The binder covers a patch of strands and loops on an archaeal molybdopterin synthase sulfur carrier subunit. This surface mixes exposed hydrophobic side chains with charged ones.

Target: MMVIKVKIFSTLAEKVGIREMDIEYKPKMTVRDIAKILASKYPKILELLDTEEILTAVNHRYTSPDTEVKDGDEVAFMPPVSGG

Starting binder, 63 residues: MKKYKLEITLYDKNGKPVAVIETVSEKPFSEDEAYEILAKIGKQFKNIPSISFEIKEFKENVQ

Predicted starting complex, target first:
């Protein structure tokens, strides 16, 4: 089955409750669509995306949350680095 | 001697690579560390449309 690998880093992983998961790839899926799935575990994630309090990347490349993903992509969510 | 490289690529708005920045260490890089470095670069360089990283292992001083 087609999957997207999702990784969550730093303190965000603690709030979401997981560090890594696979989700089913669907055509025209965006990074924001993936965040909506994570919102069931951490509802604030959508607000944080909209205020740029969460950074997103596809295949180690920083992207907008509106970036379309492809089958087999790795998508990363992390907070902005602040005061160690 | 074994070394590790964090290679950072900057792209223009058309997705063309325009610069590569390399950081070398005797210790392996973690993904957490790589993303933190990318965030720092993005903060300091306001007009970077896109940025990515790659972690490599290599040997130095072959010649």
């Amino acid at each position: 089955m087609m999957v997207i690998k999702v990784k969550i880093f730093s303190t965000l992983a603690e709030k979401v409750g997981i560090r890594e998961m696979d989700i089913e790839y669907k055509p025209k899926m965006t990074v924001r669509d993936i965040a909506k799935i994570l919102a069931s575990k951490y509802p604030k994630i959508l607000e944080l995306l909209d205020t740029e309090e969460i950074l997103t990347a596809v295949n180690h490349r920083y992207t907008s949350p509106d970036t379309e993903v492809k089958d087999g992509d790795e998508v990363a969510f992390m907070p902005p680095v602040s005061g160690g | 001697m074994k070394k590790y490289k964090l290679e950072i690529t900057l792209y223009d708005k058309n997705g063309k690579p325009v610069a590569v920045i390399e950081t070398v260490s005797e210790k392996p890089f973690s993904e957490d560390e790589a993303y933190e470095i990318l965030a720092k670069i993005g903060k300091q360089f306001k007009n970077i449309p896109s940025i990515s990283f790659e972690i490599k292992e290599f040997k130095e001083n072959v010649q």

Every structure and effect here is computational, with each verdict resting on a predicted interface rather than an assay. All replacements are in the binder, and each mutant is compared with the parent, the best design up to that point.

## Y11H/E31A

Y11, on strand 1, packs against target R61. E31, on the helix, forms a salt bridge with target K7, hydrogen-bonds to H60 and touches F9, near the like-charged E74. Does Y11H/E31A cost any binding?

Yes, predicted binding falls, and the mutant finds no reliable placement. Alanine cannot make E31's polar contacts, though Y11H may also contribute.

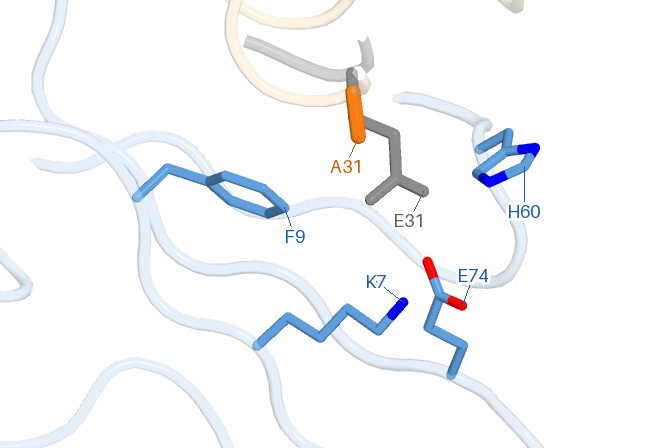
E31A beside target K7, F9, H60 and E74, with the old side chain gray, the new one orange and target residues blue. The close-ups each come from a single predicted structure, whose polar contacts are dashed; the text goes by what most predictions agree on, which may be fewer bonds.

## I8P/L38W

I8, on strand 1, has no lasting target contact, while the helix's L38 rests on target Y62. Is I8P/L38W worth pursuing?

No, it is predicted to bind worse, and its position is uncertain. Tryptophan may crowd Y62, or proline may disrupt the strand.

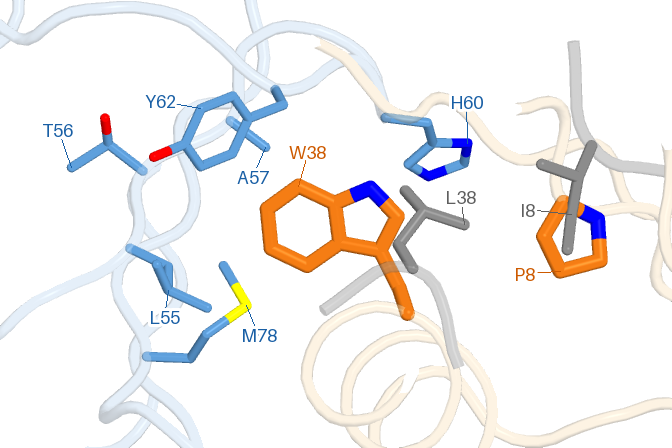
L38W and I8P, with target L55, T56, A57, H60, Y62 and M78.

## L38A

L38 still leans on target Y62. After L38A alone, how well does the binder bind?

Probably better than before, and this becomes the parent. A38 only grazes Y62, but binder A39 now packs against that ring and binder K43 hydrogen-bonds to the backbone of target V81. Less bulk likely lets the helix settle more snugly.

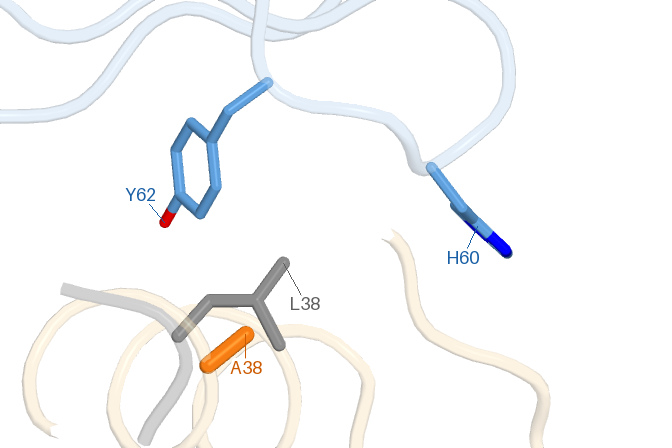
L38A near target H60 and Y62.

## D32M/K40V

On the helix, D32 touches target F9 and forms a salt bridge with R19, while K40 lies against target V81. Might D32M/K40V bind more poorly?

No, predicted binding is similar, and the parent stays. M32 keeps F9 but loses the salt bridge. V40 scarcely reaches V81, where binder E36 regains contact. Gains and losses may cancel.

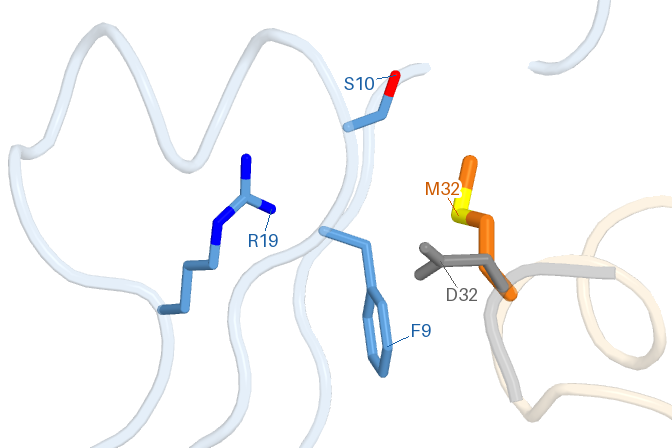
D32M with target F9, S10 and R19.

## G15D/I51E

G15 sits in a loop without steady target contact. I51, on strand 3, packs on target Y62 and pairs with its backbone. Does G15D/I51E cost any binding?

No, predicted binding improves, and both replacements carry forward. D15 forms a salt bridge with target R61, E51 preserves the isoleucine's contacts, and binder S50 gains a hydrogen bond to the Y62 backbone. The new charge pairing is a plausible cause, though neither replacement is tried alone.

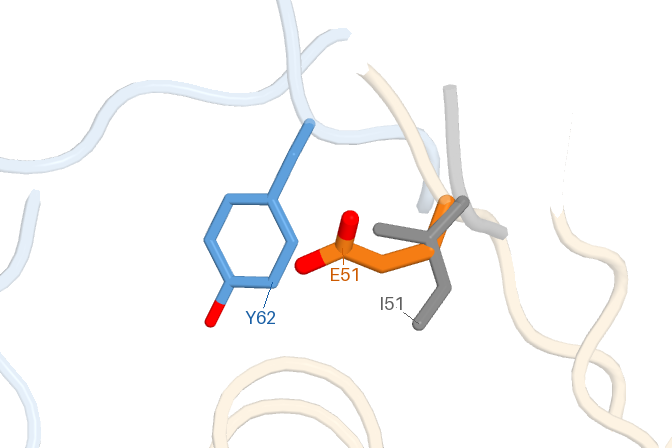
I51E beside target Y62.

## E31K/K40F

E31 engages target K7, F9 and H60, and K40 touches target V81. Is E31K/K40F worth pursuing?

No, predicted binding is far worse, with no dependable pose. Lysine would put a positive charge where glutamate paired with K7, although the bulky F40 could also interfere.

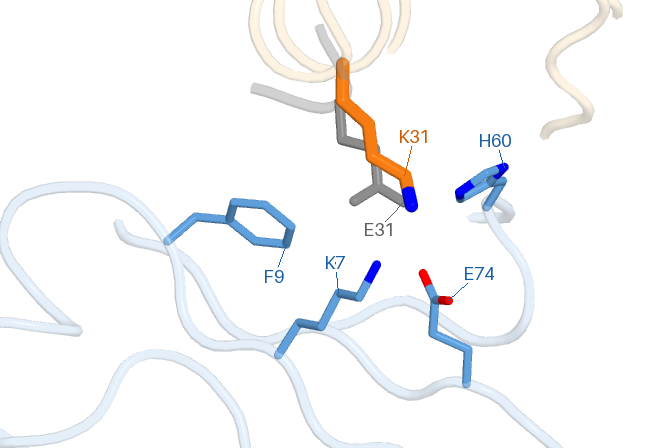
E31K laid onto the parent's pose, with target K7, F9, H60 and E74.

## E31D/A39V

E31 pairs with target K7, while the helix's A39 lies against target Y62 and V81. After E31D/A39V, how well does the binder bind?

Probably far less well, and the model cannot place it confidently. Aspartate keeps the charge but may fall short of K7, and branched valine may not fit alanine's space. Either could be responsible.

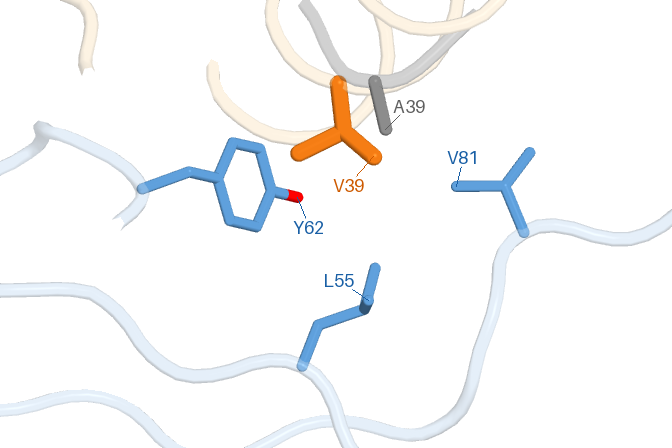
A39V laid onto the parent's pose, with target L55, Y62 and V81.

## K40R/P49A

K40 packs on target V81, and P49, on strand 3, makes no steady target contact. Might K40R/P49A bind more poorly?

No, it should bind better, and it becomes the parent. R40 still touches V81, A49 stays clear of the target, and binder S50 loses its bond to the target's Y62 backbone. These contacts do not explain the gain.

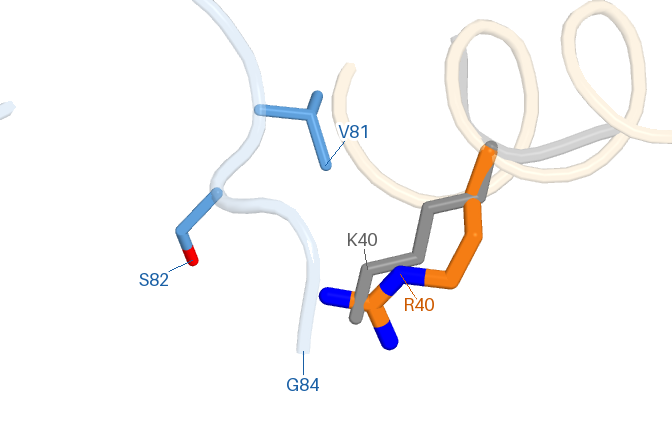
K40R with target V81, S82 and G84.

## E7I/T23I/D32L

Binder E7 and T23, on strands 1 and 2, have no lasting target contacts. D32 meets target F9 and R19. Does E7I/T23I/D32L cost any binding?

No, predicted binding rises, and all three are kept. L32 packs on F9 without the R19 salt bridge, and neither isoleucine engages the target. Leucine may suit the aromatic ring, or the isoleucines may steady the binder's sheet.

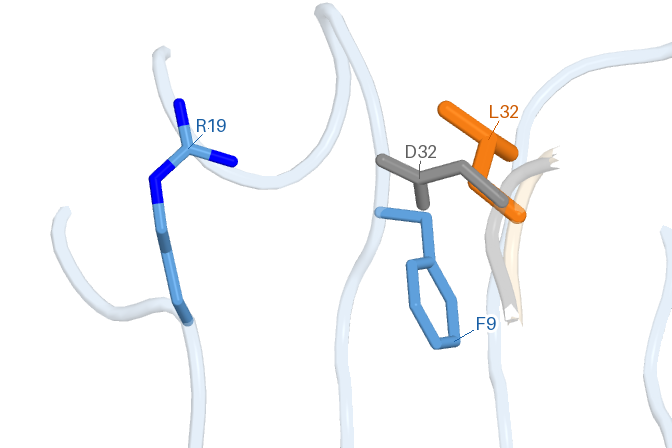
D32L beside target F9 and R19.

## D15L/K43M

D15 forms a salt bridge with target R61, and the helix's K43 hydrogen-bonds to the backbone of target V81. Is D15L/K43M worth pursuing?

No, it is expected to bind far worse. Both new side chains merely brush those partners, and binder S50 loses its hydrogen bond to R61. Stripping polar contacts from both sites probably explains the drop.

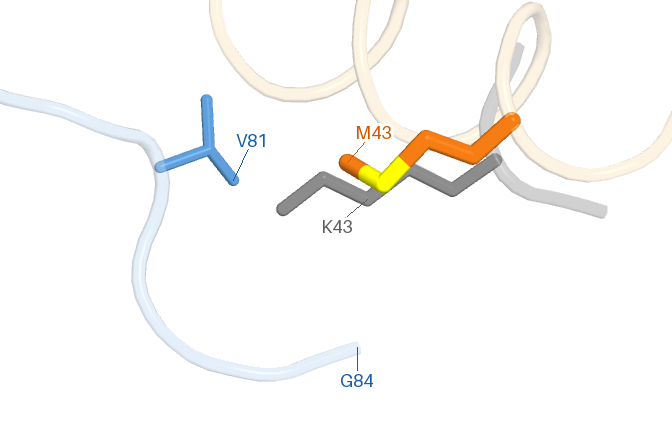
K43M near target V81 and G84.

## S50E/E51I

On strand 3, S50 hydrogen-bonds to target R61, and E51 packs and pairs with target Y62. After S50E/E51I, how well does the binder bind?

Probably less well, so the parent stands. Yet E50 packs against target R61 and T63, adding a salt bridge to the former and a hydrogen bond to the latter, while I51 retains the Y62 contacts. The loss has no evident cause in these contacts.

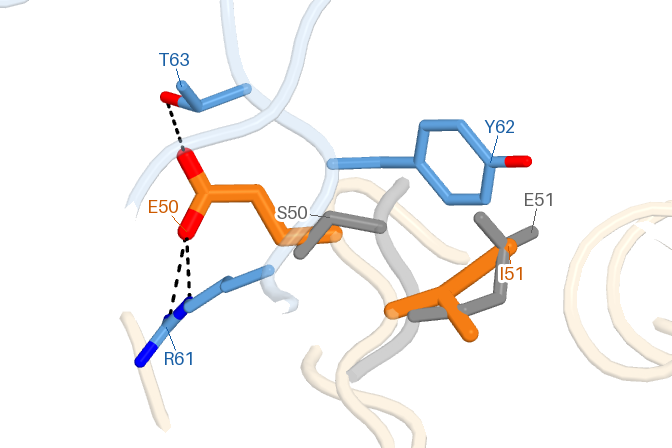
S50E and E51I with target R61, Y62 and T63.

## E36K/F53M

The helix's E36 touches target V81. F53, on strand 3, packs on target H60 and pairs with its backbone. Might E36K/F53M bind more poorly?

Yes, poorer binding is expected, although the same contacts persist. Perhaps methionine fits less well than a flat ring, or K36 repels binder R40 one helical turn away.

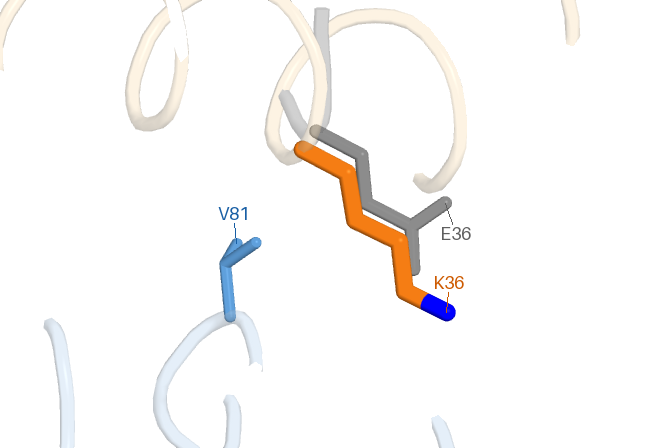
E36K beside target V81.

## A39D

A39 nestles against target Y62 and V81. Does A39D cost any binding?

Yes, predicted binding drops. D39 touches both residues, but binder K43 loses its bond to the V81 backbone. A larger, charged side chain likely sits badly against these nonpolar surfaces and nudges the helix.

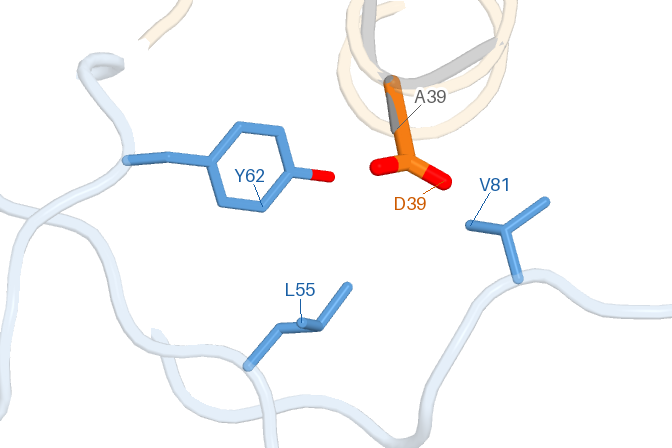
A39D with target L55, Y62 and V81.

## E31Q/K43P

E31 contacts target K7, F9 and H60, and K43 bonds to the backbone of target V81. Is E31Q/K43P worth pursuing?

No, it is predicted to bind worse. Q31 still touches F9 and hydrogen-bonds to K7 and H60, but the salt bridge is gone. P43 loses steady contact and may distort the helix. Either change could account for the decline.

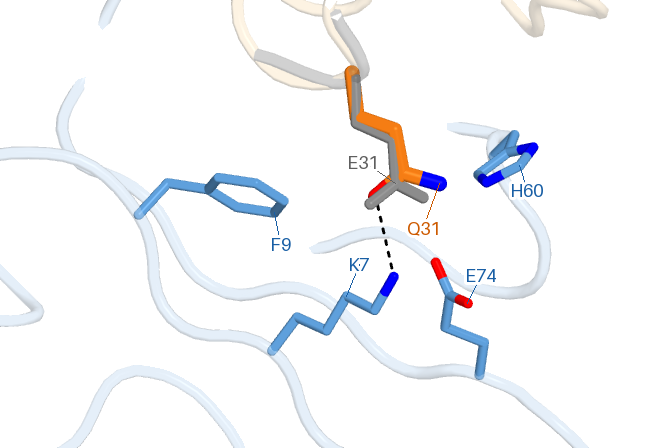
E31Q with target K7, F9, H60 and E74.

## E51P

E51 lies against target Y62, with their backbones hydrogen-bonded. After E51P, how well does the binder bind?

Probably about as well, and the parent is retained. P51 keeps both interactions, and binder S50 now packs on target R61. Proline has no backbone NH, so the pairing presumably uses its carbonyl oxygen.

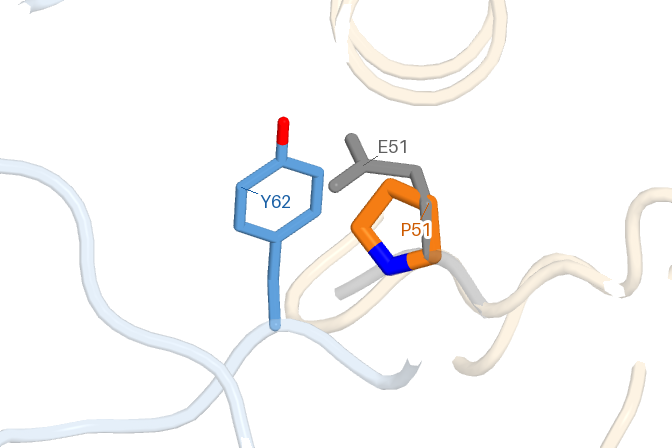
E51P beside target Y62.

## A39T/S50Q

A39 packs on target Y62 and V81, and S50 hydrogen-bonds to target R61. Might A39T/S50Q bind more poorly?

Yes, much poorer binding is expected. T39 hydrogen-bonds to Y62 and touches V81, and Q50 keeps the R61 bond, but binder K43 lets go of the V81 backbone. That bond also disappears with A39D, suggesting crowding at position 39, though Q50 may contribute.

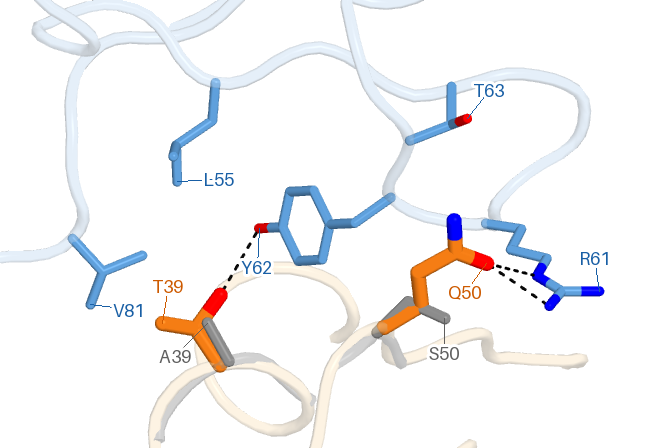
A39T and S50Q with target L55, R61, Y62, T63 and V81.

## What the target wants

The best design is the E7I/T23I/D32L mutant, which also inherits G15D, L38A, K40R, P49A and I51E. It is predicted to bind far better than the starting binder, with a confidently modelled interface.

Final binder: MKKYKLIITLYDKNDKPVAVIEIVSEKPFSELEAYEIAARIGKQFKNIASESFEIKEFKENVQ

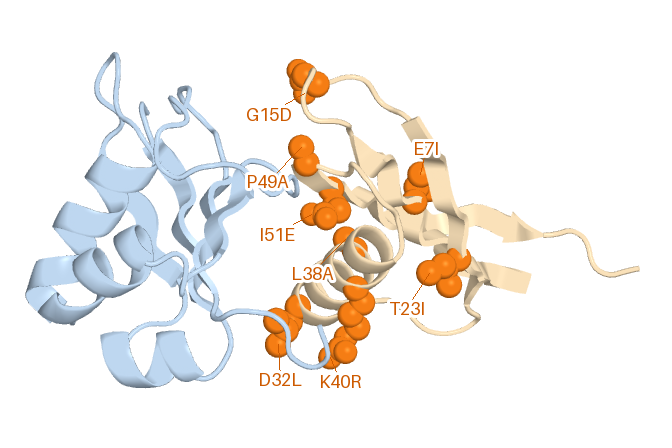
The final complex, with the target pale blue, the binder pale orange and side chains that differ from the start as orange spheres.

The predictions favor a close-fitting helix. Its Y35, never replaced, spreads an aromatic side chain across target F9, A57, H60, Y62, A76 and M78. Alanine suits binder positions 38 and 39 near target Y62, and leucine is accommodated at 32 against target F9.

Charged side chains surround this core. Binder E31 pairs with target K7, and every mutant replacing it fares worse, though each carries another change. Binder K43 holds the backbone of target V81, while binder R40 packs on V81 and, in the final model, hydrogen-bonds to target S82. Binder D15, supported by Y11, S50 and S52, meets target R61.

Strand 3 pairs with the backbone of target Y62 and H60 through binder positions 51 and 53. Position 51 tolerates even proline, while phenylalanine remains the safer choice at 53.

The predictions argue against bulk at 38, larger or charged residues at 39, and giving up the charges at 15, 31 and 43. Extra contacts, such as those of E50, do not guarantee better predicted binding.